Mutations in a nanobody directed at an Escherichia coli site-specific integrase

The target, Escherichia coli site-specific integrase (possibly a single domain of it): MCAPNTIDTYARGVNDWLAFCHSVALTAAVAGRDTVALYVRSLHTGRQLAAATIRHRLTVVRLYNDWLCEEGIRERNPVRRGVWKTEGKEKLV

The starting nanobody, numbered sequentially like the target: DVQLVESGGGLVQPGGSLRLSCAASGDNFRIIMMGWYRQAPGKQRELVATIPARYLTNYADSVKGRFTISRDNAKNTVYLQMNSLRPEDTAVYYCNALILRGDVWVQVYWGQGTLVTVSS

Co-folded model of the target and the binder:
């Protein structure tokens, strides 16, 4: 019997990302920035996850892609640097 | 399948040192990250250290400066160097790993644990 921990959270996030890549007929080794953007939209609009949860999921995807780069499986990490935000401020025009 | 086996536990006096090892074995797997957890009698299992990538380590506050996690990717092995041991470090120490299976999905594996006793 084990309590939830950081590694379990990372595992769930990686598997969620791998499943998303599979659902769009891609592997994580080739999924680009456009695929990451579609994933984030699916989390925000489709599954309505909170912004903090989405940022955590992106951190997991970034770390996984860092690992792919270190393993020589891909050359570049597709996750943009910086903090993702779910909404811009409403435009005041 | 994949198995994790810890070794290096034992009885040590306060102020002493131990080095734990955890080796992964099996077919068709890659290790993404490894970590060490511990469980003292009557307490919940707690994080000790993780090594999500060779260069990015994380430590519990209670062990910072005393414990060092490292890994040897060629041997699929993680180590925990424990220095300046205290009686409160007495616990069963477990390793775990996040492992990519067949390039398809990831899974967490746990070892069976190794006992560390710090006592006069």

Every structure and outcome described here was predicted by a model, and none was measured in an experiment.

1. The first candidate carried L98S and V108I in the nanobody's CDR3 loop. Leu98 had rested against Ile7, Tyr10 and Ala11 of a target helix, and Val108 against the same Ile7. The calculation strongly disfavored the pair, and the starting design remained the incumbent. No reliable binding geometry emerged. Small, polar serine probably left a nonpolar surface uncovered, although the larger isoleucine may have contributed.

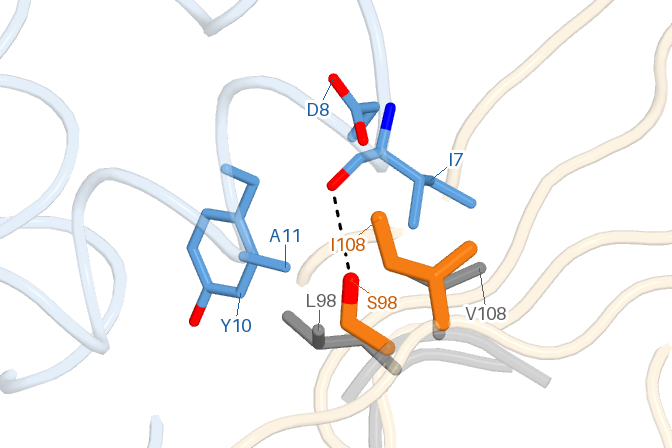
L98S and V108I beside target Ile7, Asp8, Tyr10 and Ala11, with old side chains in gray, new ones in orange and target residues in blue. Dashes in these pictures mark polar contacts in a single prediction; some don't hold up in repeat predictions, and the text doesn't count them.

2. A97L and L98P changed adjacent CDR3 residues. Ala97 had only grazed target Ile7, while Leu98 covered target Ile7, Tyr10 and Ala11. This candidate was also heavily disfavored and could not be placed on the target with confidence. Proline lacks both leucine's reach and a backbone NH, so it may have distorted the base of the loop as well as shrinking the contact.

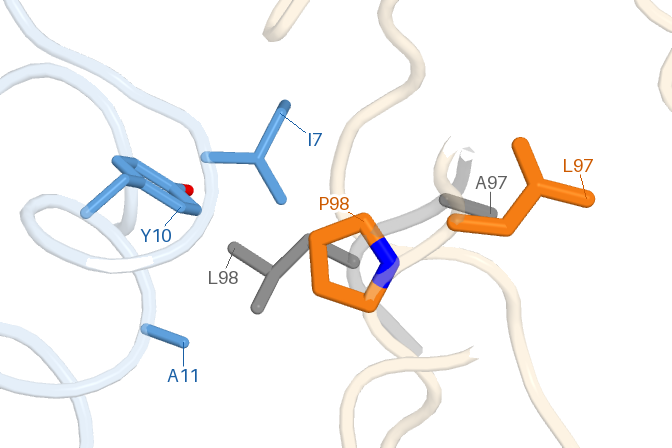
L98P and A97L with target Ile7, Tyr10 and Ala11.

3. N96F and A97D altered the start of CDR3, where Asn96 lay against target Ile7 and Ala97 brushed it. The calculation disfavored the combination. Phe96 still met Ile7, and the nanobody's Tyr37 and Trp110 joined it, but its Met33 lost that contact and Asp97 made no lasting one. Added aromatic packing evidently was not enough, perhaps because aspartate put a charge in a sheltered position.

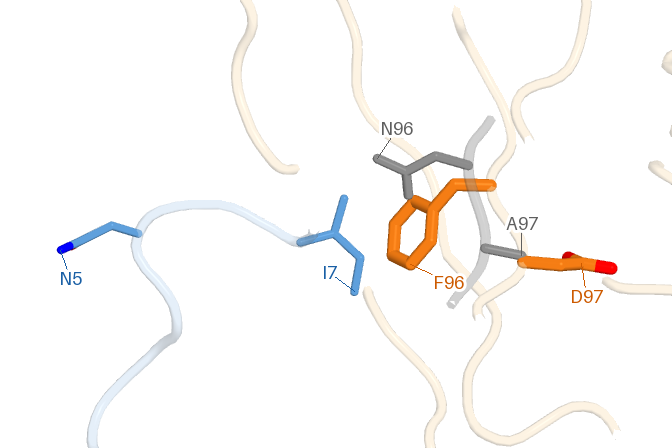
N96F and A97D with target Asn5 and Ile7.

4. Next came R30D in CDR1 and V108Y in CDR3. Arg30 had lain against target Trp67 and Ile73 and formed a salt bridge with target Glu71, while Val108 touched target Ile7. The pair was disfavored by a wide margin, leaving no dependable model of the complex. Aspartate could have repelled Glu71, and tyrosine could have crowded the helix around Ile7.

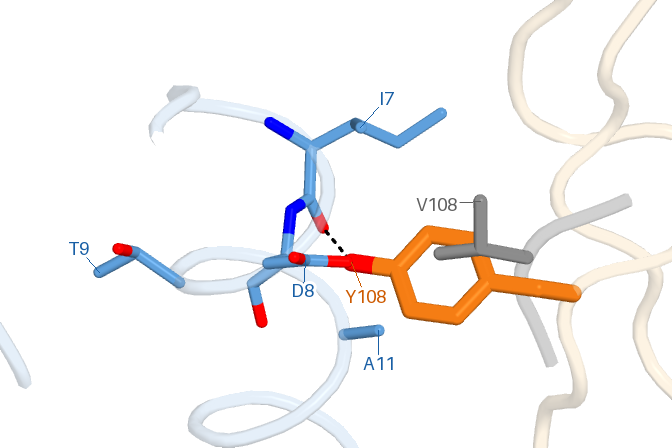
V108Y with target Ile7, Asp8, Thr9 and Ala11.

5. M33L alone replaced a CDR1 methionine that contacted target Ile7 and Tyr10. The calculation was indifferent, and the incumbent stayed. Leu33 kept the contact with Ile7 but no longer reached Tyr10. A shorter, branched hydrophobic residue apparently served as well, suggesting that this position's contact with Tyr10 was dispensable.

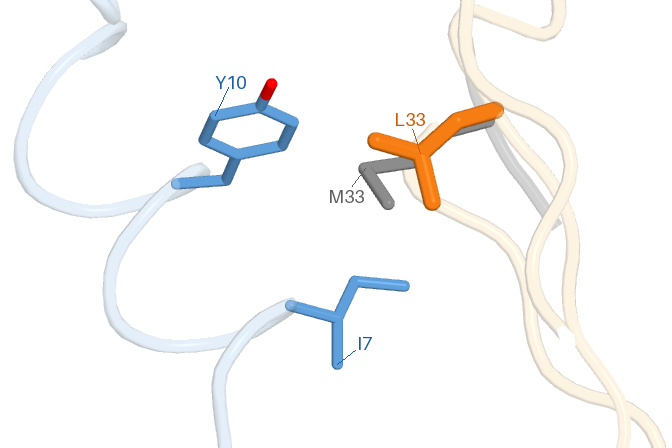
M33L with target Ile7 and Tyr10.

6. R30I and L98I put isoleucine at two interface sites. Arg30 had engaged target Trp67, Glu71 and Ile73, and Leu98 target Ile7, Tyr10 and Ala11. This candidate was disfavored. Ile98 retained all of leucine's partners, whereas Ile30 kept only Trp67. The nanobody's Arg54 gained a backbone hydrogen bond to target Glu70, and its Trp110 reached target Ile7. The lost charge at 30 may explain the decline, but so may isoleucine's different branching at 98.

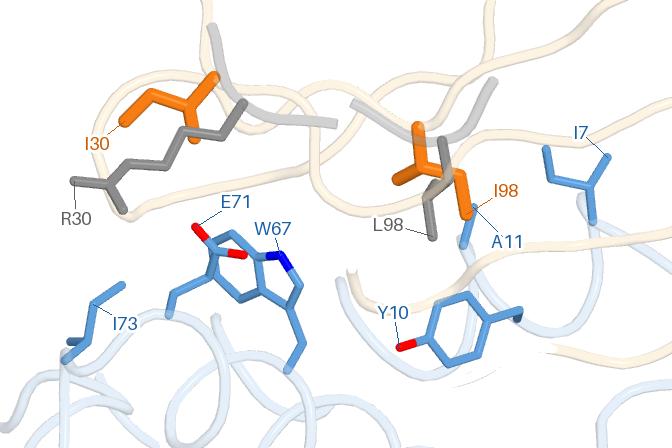
L98I and R30I with target Ile7, Tyr10, Ala11, Trp67, Glu71 and Ile73.

7. R30K and I31V were conservative changes in CDR1. Arg30 had bridged to target Glu71 and touched target Trp67 and Ile73, while Ile31 made a backbone hydrogen bond to Trp67. The calculation showed no clear preference, so neither mutation was kept. Val31 preserved the hydrogen bond, which needed no particular side-chain atom. Lys30 touched only Trp67. The salt bridge therefore seemed expendable, at least while a long, positive side chain remained.

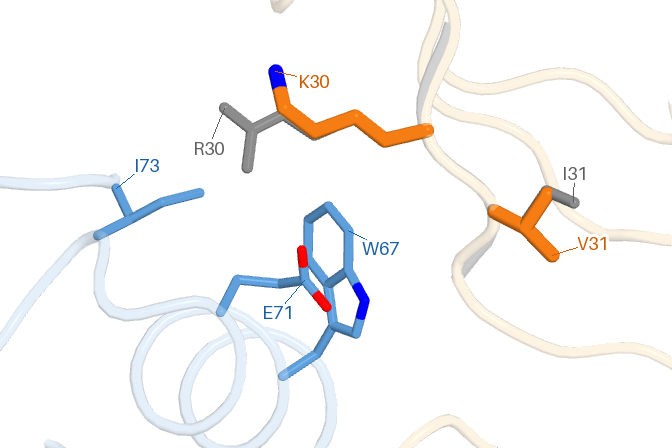
R30K and I31V with target Trp67, Glu71 and Ile73.

8. A97M enlarged a CDR3 residue at the fringe of target Ile7, and V108A shortened one that sat against it. Together they were disfavored. Met97 made no more contact than alanine had, and Ala108 merely skimmed target Ile7 and Asp8. A likely reading was that trimming valine loosened the packing, while the added bulk at 97 gave nothing back.

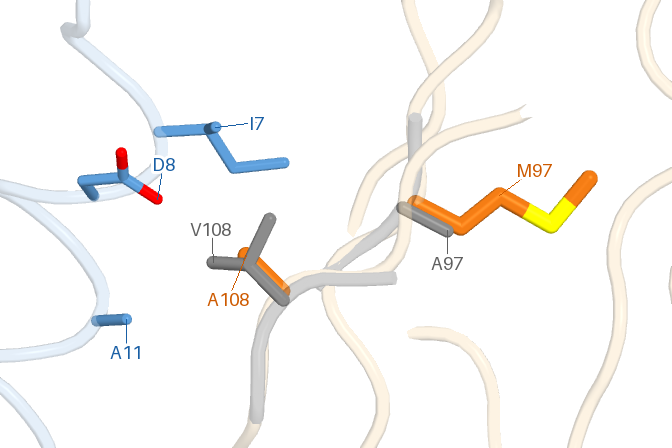
V108A and A97M with target Ile7, Asp8 and Ala11.

9. T57R changed a CDR2 threonine that had no persistent contact with the target. The candidate was neither favored nor disfavored, and the starting design was retained. Arg57 found no partner either, so its extra length and charge presumably went into the solvent.

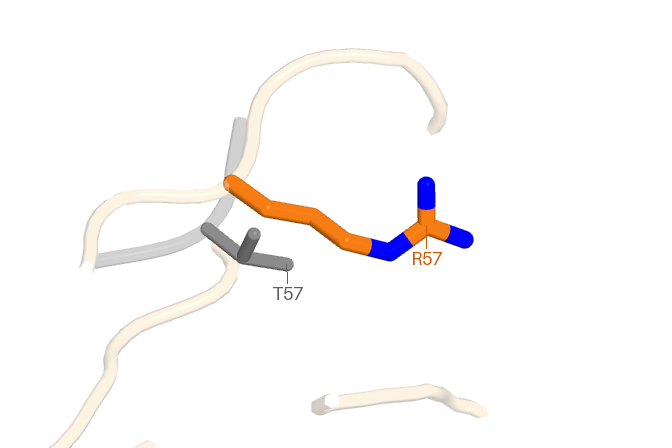
T57R, with no target residue near enough to be drawn.

10. R30H and I32L returned to CDR1. Arg30 had contacted target Trp67, Glu71 and Ile73, and Ile32 had nestled against target Tyr64 and Trp67. The calculation came out strongly against them, and the nanobody shifted on the target. His30 kept only Trp67, while Leu32 held its aromatic partners and added target Val14. Histidine is shorter than arginine and mostly neutral, and leucine branches differently from isoleucine, so either could have upset the fit.

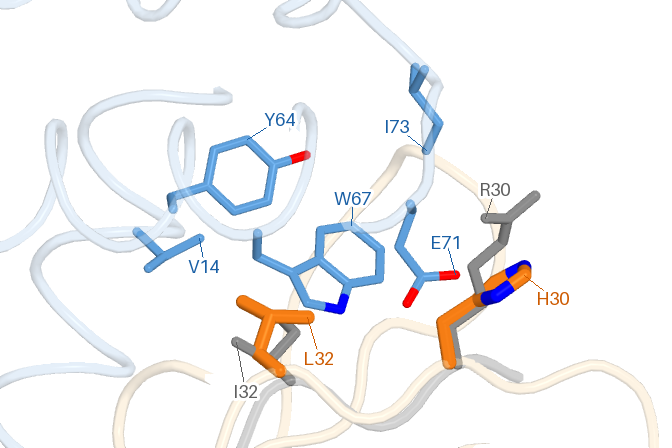
I32L and R30H with target Val14, Tyr64, Trp67, Glu71 and Ile73.

11. P52F and N58D replaced two CDR2 residues, neither of which had been in regular contact with the target. The calculation favored this candidate, which became the incumbent with both mutations. Phe52 reached target Leu63, while Asp58 stayed clear of the interface. The ring plausibly covered nonpolar surface beyond proline's reach, although this comparison could not separate the two changes.

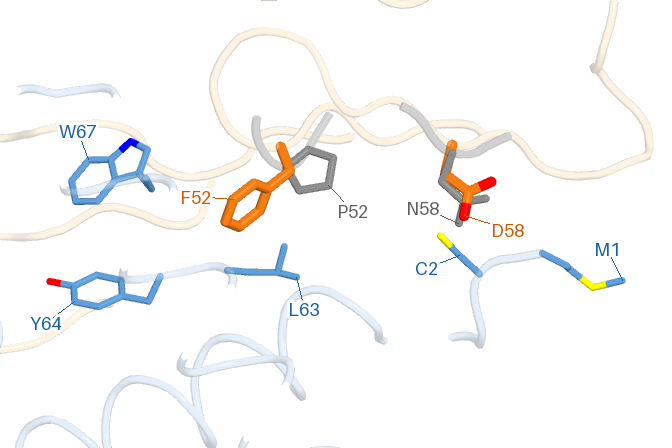
P52F and N58D with target Met1, Cys2, Leu63, Tyr64 and Trp67.

12. F52D exchanged the ring lying against target Leu63 for a carboxylate. It was sharply disfavored relative to the new incumbent. Asp52 had no stable contact, even though the nanobody's Ala53 settled against target Trp67 and its Arg54 formed a salt bridge with target Asp66. This single mutation showed that position 52 mattered, probably because a short, charged group could not cover a hydrophobic patch.

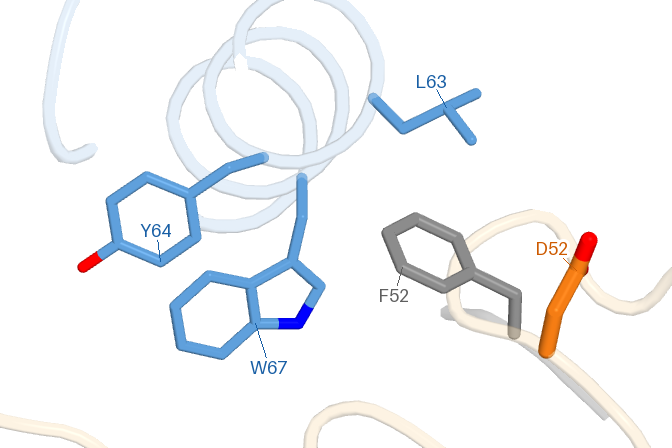
F52D with target Leu63, Tyr64 and Trp67.

13. A53F in CDR2 and L98W in CDR3 introduced two large rings. Ala53 had lightly touched target Trp67, and Leu98 had fitted against target Ile7, Tyr10 and Ala11. The pair was strongly disfavored, and no trustworthy arrangement of the chains was found. Both sites already lay close to the target, so either ring may have been too large.

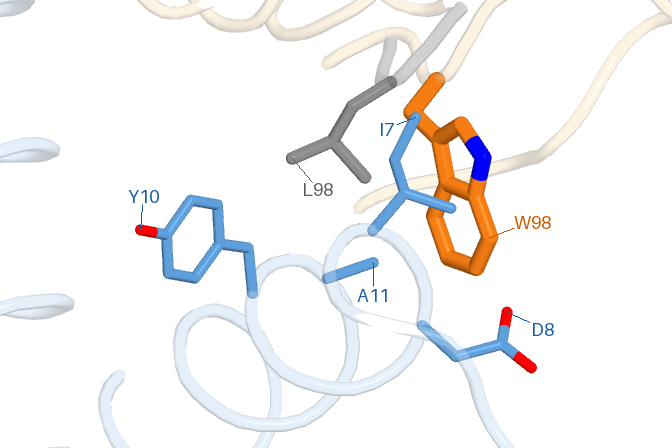
L98W with target Ile7, Asp8, Tyr10 and Ala11.

14. I32A and M33H altered CDR1, where Ile32 met target Tyr64 and Trp67, and Met33 met target Ile7 and Tyr10. The calculation disfavored them severely. Ala32 lost Tyr64, His33 kept methionine's partners, and the nanobody's Arg30 gained a hydrogen bond to the backbone of target Glu71. A gap at 32, a polar ring amid nonpolar packing at 33, or both could account for the result.

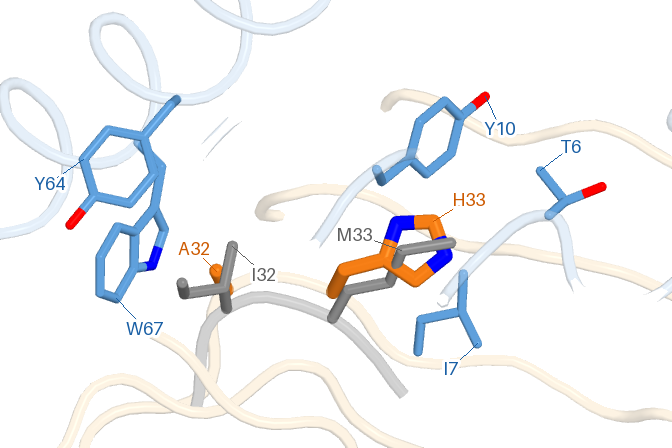
M33H and I32A with target Thr6, Ile7, Tyr10, Tyr64 and Trp67.

15. A53G in CDR2 and L100E in CDR3 changed two neighbors of target Trp67, which Ala53 had grazed and Leu100 had leaned on. This candidate was favored, and both mutations passed into the incumbent. Glu100 still lay against Trp67 and added a hydrogen bond to target Tyr64, while Gly53 skimmed target Trp67 and Glu70. The nanobody's Phe52 reached target Tyr10, and its Arg54 made a backbone hydrogen bond to Glu70. Glutamate may have combined a packing stem with a useful polar tip, and glycine may have let CDR2 settle closer.

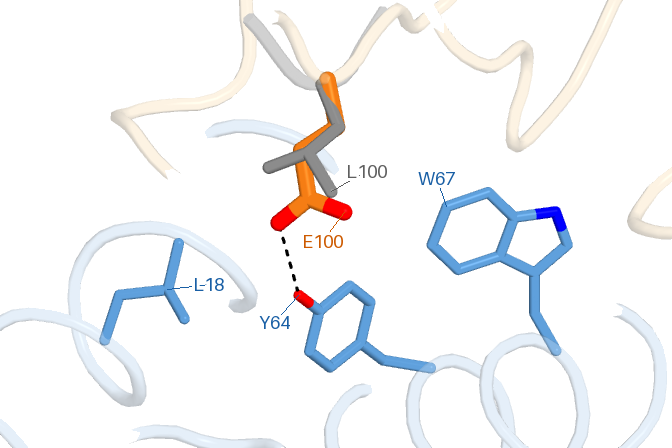
L100E with target Leu18, Tyr64 and Trp67.

16. L98Y and V104I both lay in CDR3. Leu98 had contacted target Ile7, Tyr10 and Ala11, whereas Val104 only brushed target Leu18. The calculation strongly disfavored the candidate and gave no credible placement. As with tryptophan, a ring at 98 may have overfilled the space against the helix, although Ile104 was never tested alone.

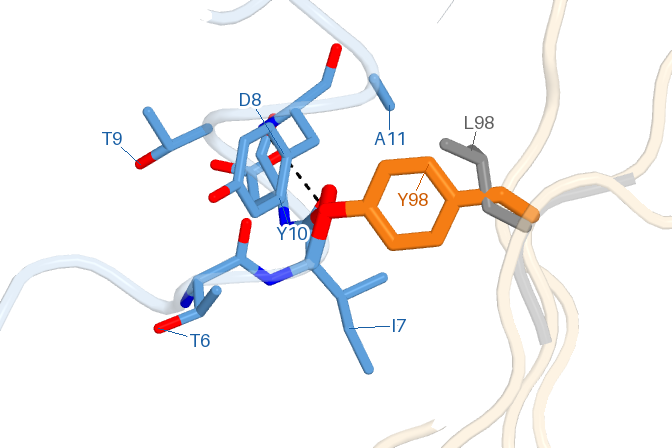
L98Y with target Thr6, Ile7, Asp8, Thr9, Tyr10 and Ala11.

17. F52V put a smaller hydrophobic residue in place of the CDR2 ring that now spanned target Tyr10 and Leu63. It was disfavored. Val52 lost Leu63 and scarcely reached Tyr10, and the nanobody's Arg54 no longer rested against target Glu70. Together with the proline and aspartate variants, this suggested that the site needed reach as well as nonpolar character.

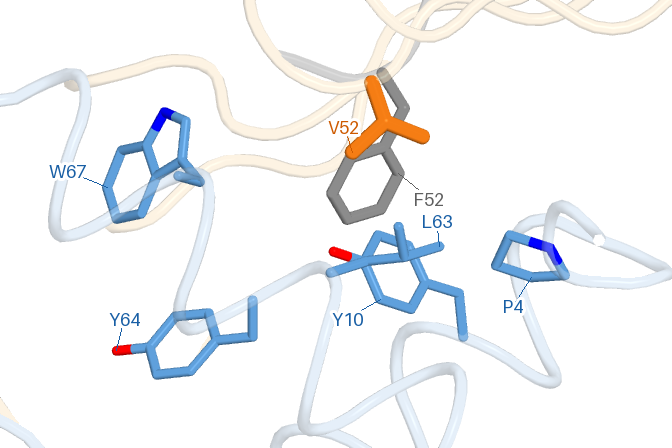
F52V with target Pro4, Tyr10, Leu63, Tyr64 and Trp67.

18. L56H replaced a CDR2 leucine that lay against target Leu63. The calculation favored it, making it the incumbent. His56 kept the same partner, and the nanobody's Val106 lost its contact with target Ala11. These contacts did not explain the gain, though a more polar ring might suit a partly exposed position.

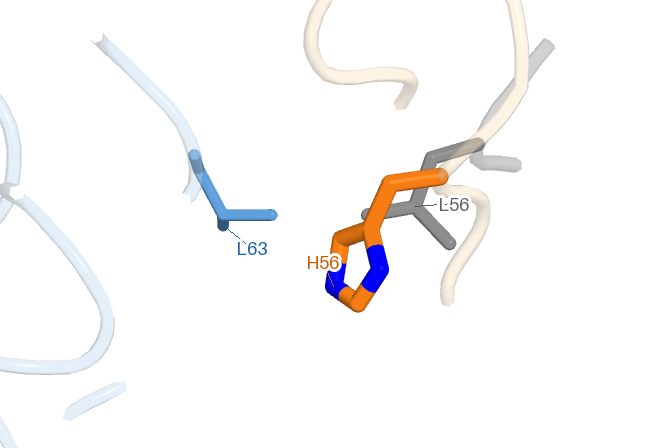
L56H with target Leu63.

This last incumbent was the best design overall. It carried P52F, A53G, L56H, N58D and L100E, had a confidently predicted interface, and was strongly favored over the starting nanobody.

The final sequence: DVQLVESGGGLVQPGGSLRLSCAASGDNFRIIMMGWYRQAPGKQRELVATIFGRYHTDYADSVKGRFTISRDNAKNTVYLQMNSLRPEDTAVYYCNALIERGDVWVQVYWGQGTLVTVSS

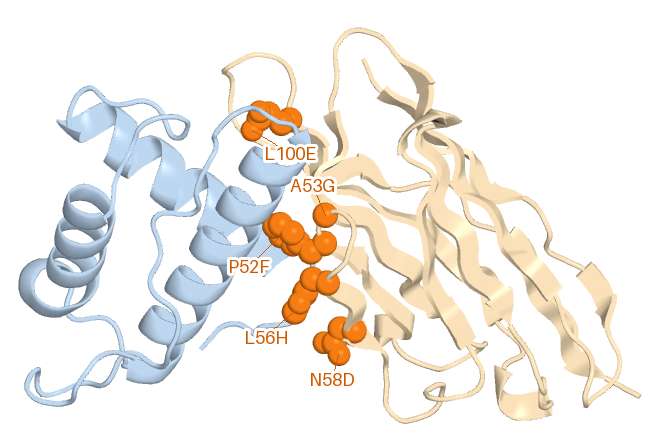
The final complex, with the target in pale blue, the nanobody in pale orange and side chains that differ from the start as orange spheres.

The predictions favored a nanobody that covered the target's nonpolar helical surface with closely fitted side chains. Around target Ile7, Tyr10 and Ala11, that meant Leu98, supported by Asn96, Val108 and methionine or leucine at 33. Against target Tyr64 and Trp67, it meant Ile32 and a backbone hydrogen bond from residue 31, with a long, positive residue at 30 near target Glu71. The nanobody's Trp105 and Val106, never varied, extended the interface over target Val14, Asn15, Leu18 and Ala19, and its framework Tyr37 hydrogen-bonded to the backbone of target Ile7.

The clearest single preferences were for phenylalanine at 52, which finally spanned target Tyr10, Leu63 and Tyr64, and for histidine over leucine at 56. Glycine at 53 and glutamate at 100, the latter hydrogen-bonded to target Tyr64, were favored as a pair. Asp58 was carried along without evidence of a role of its own.

The predictions argued against a small or charged replacement at 52. They also disfavored every candidate that altered Ile32, Ala97, Leu98 or Val108, or removed the positive charge at 30, although those mutations always came in pairs and their separate costs remained uncertain.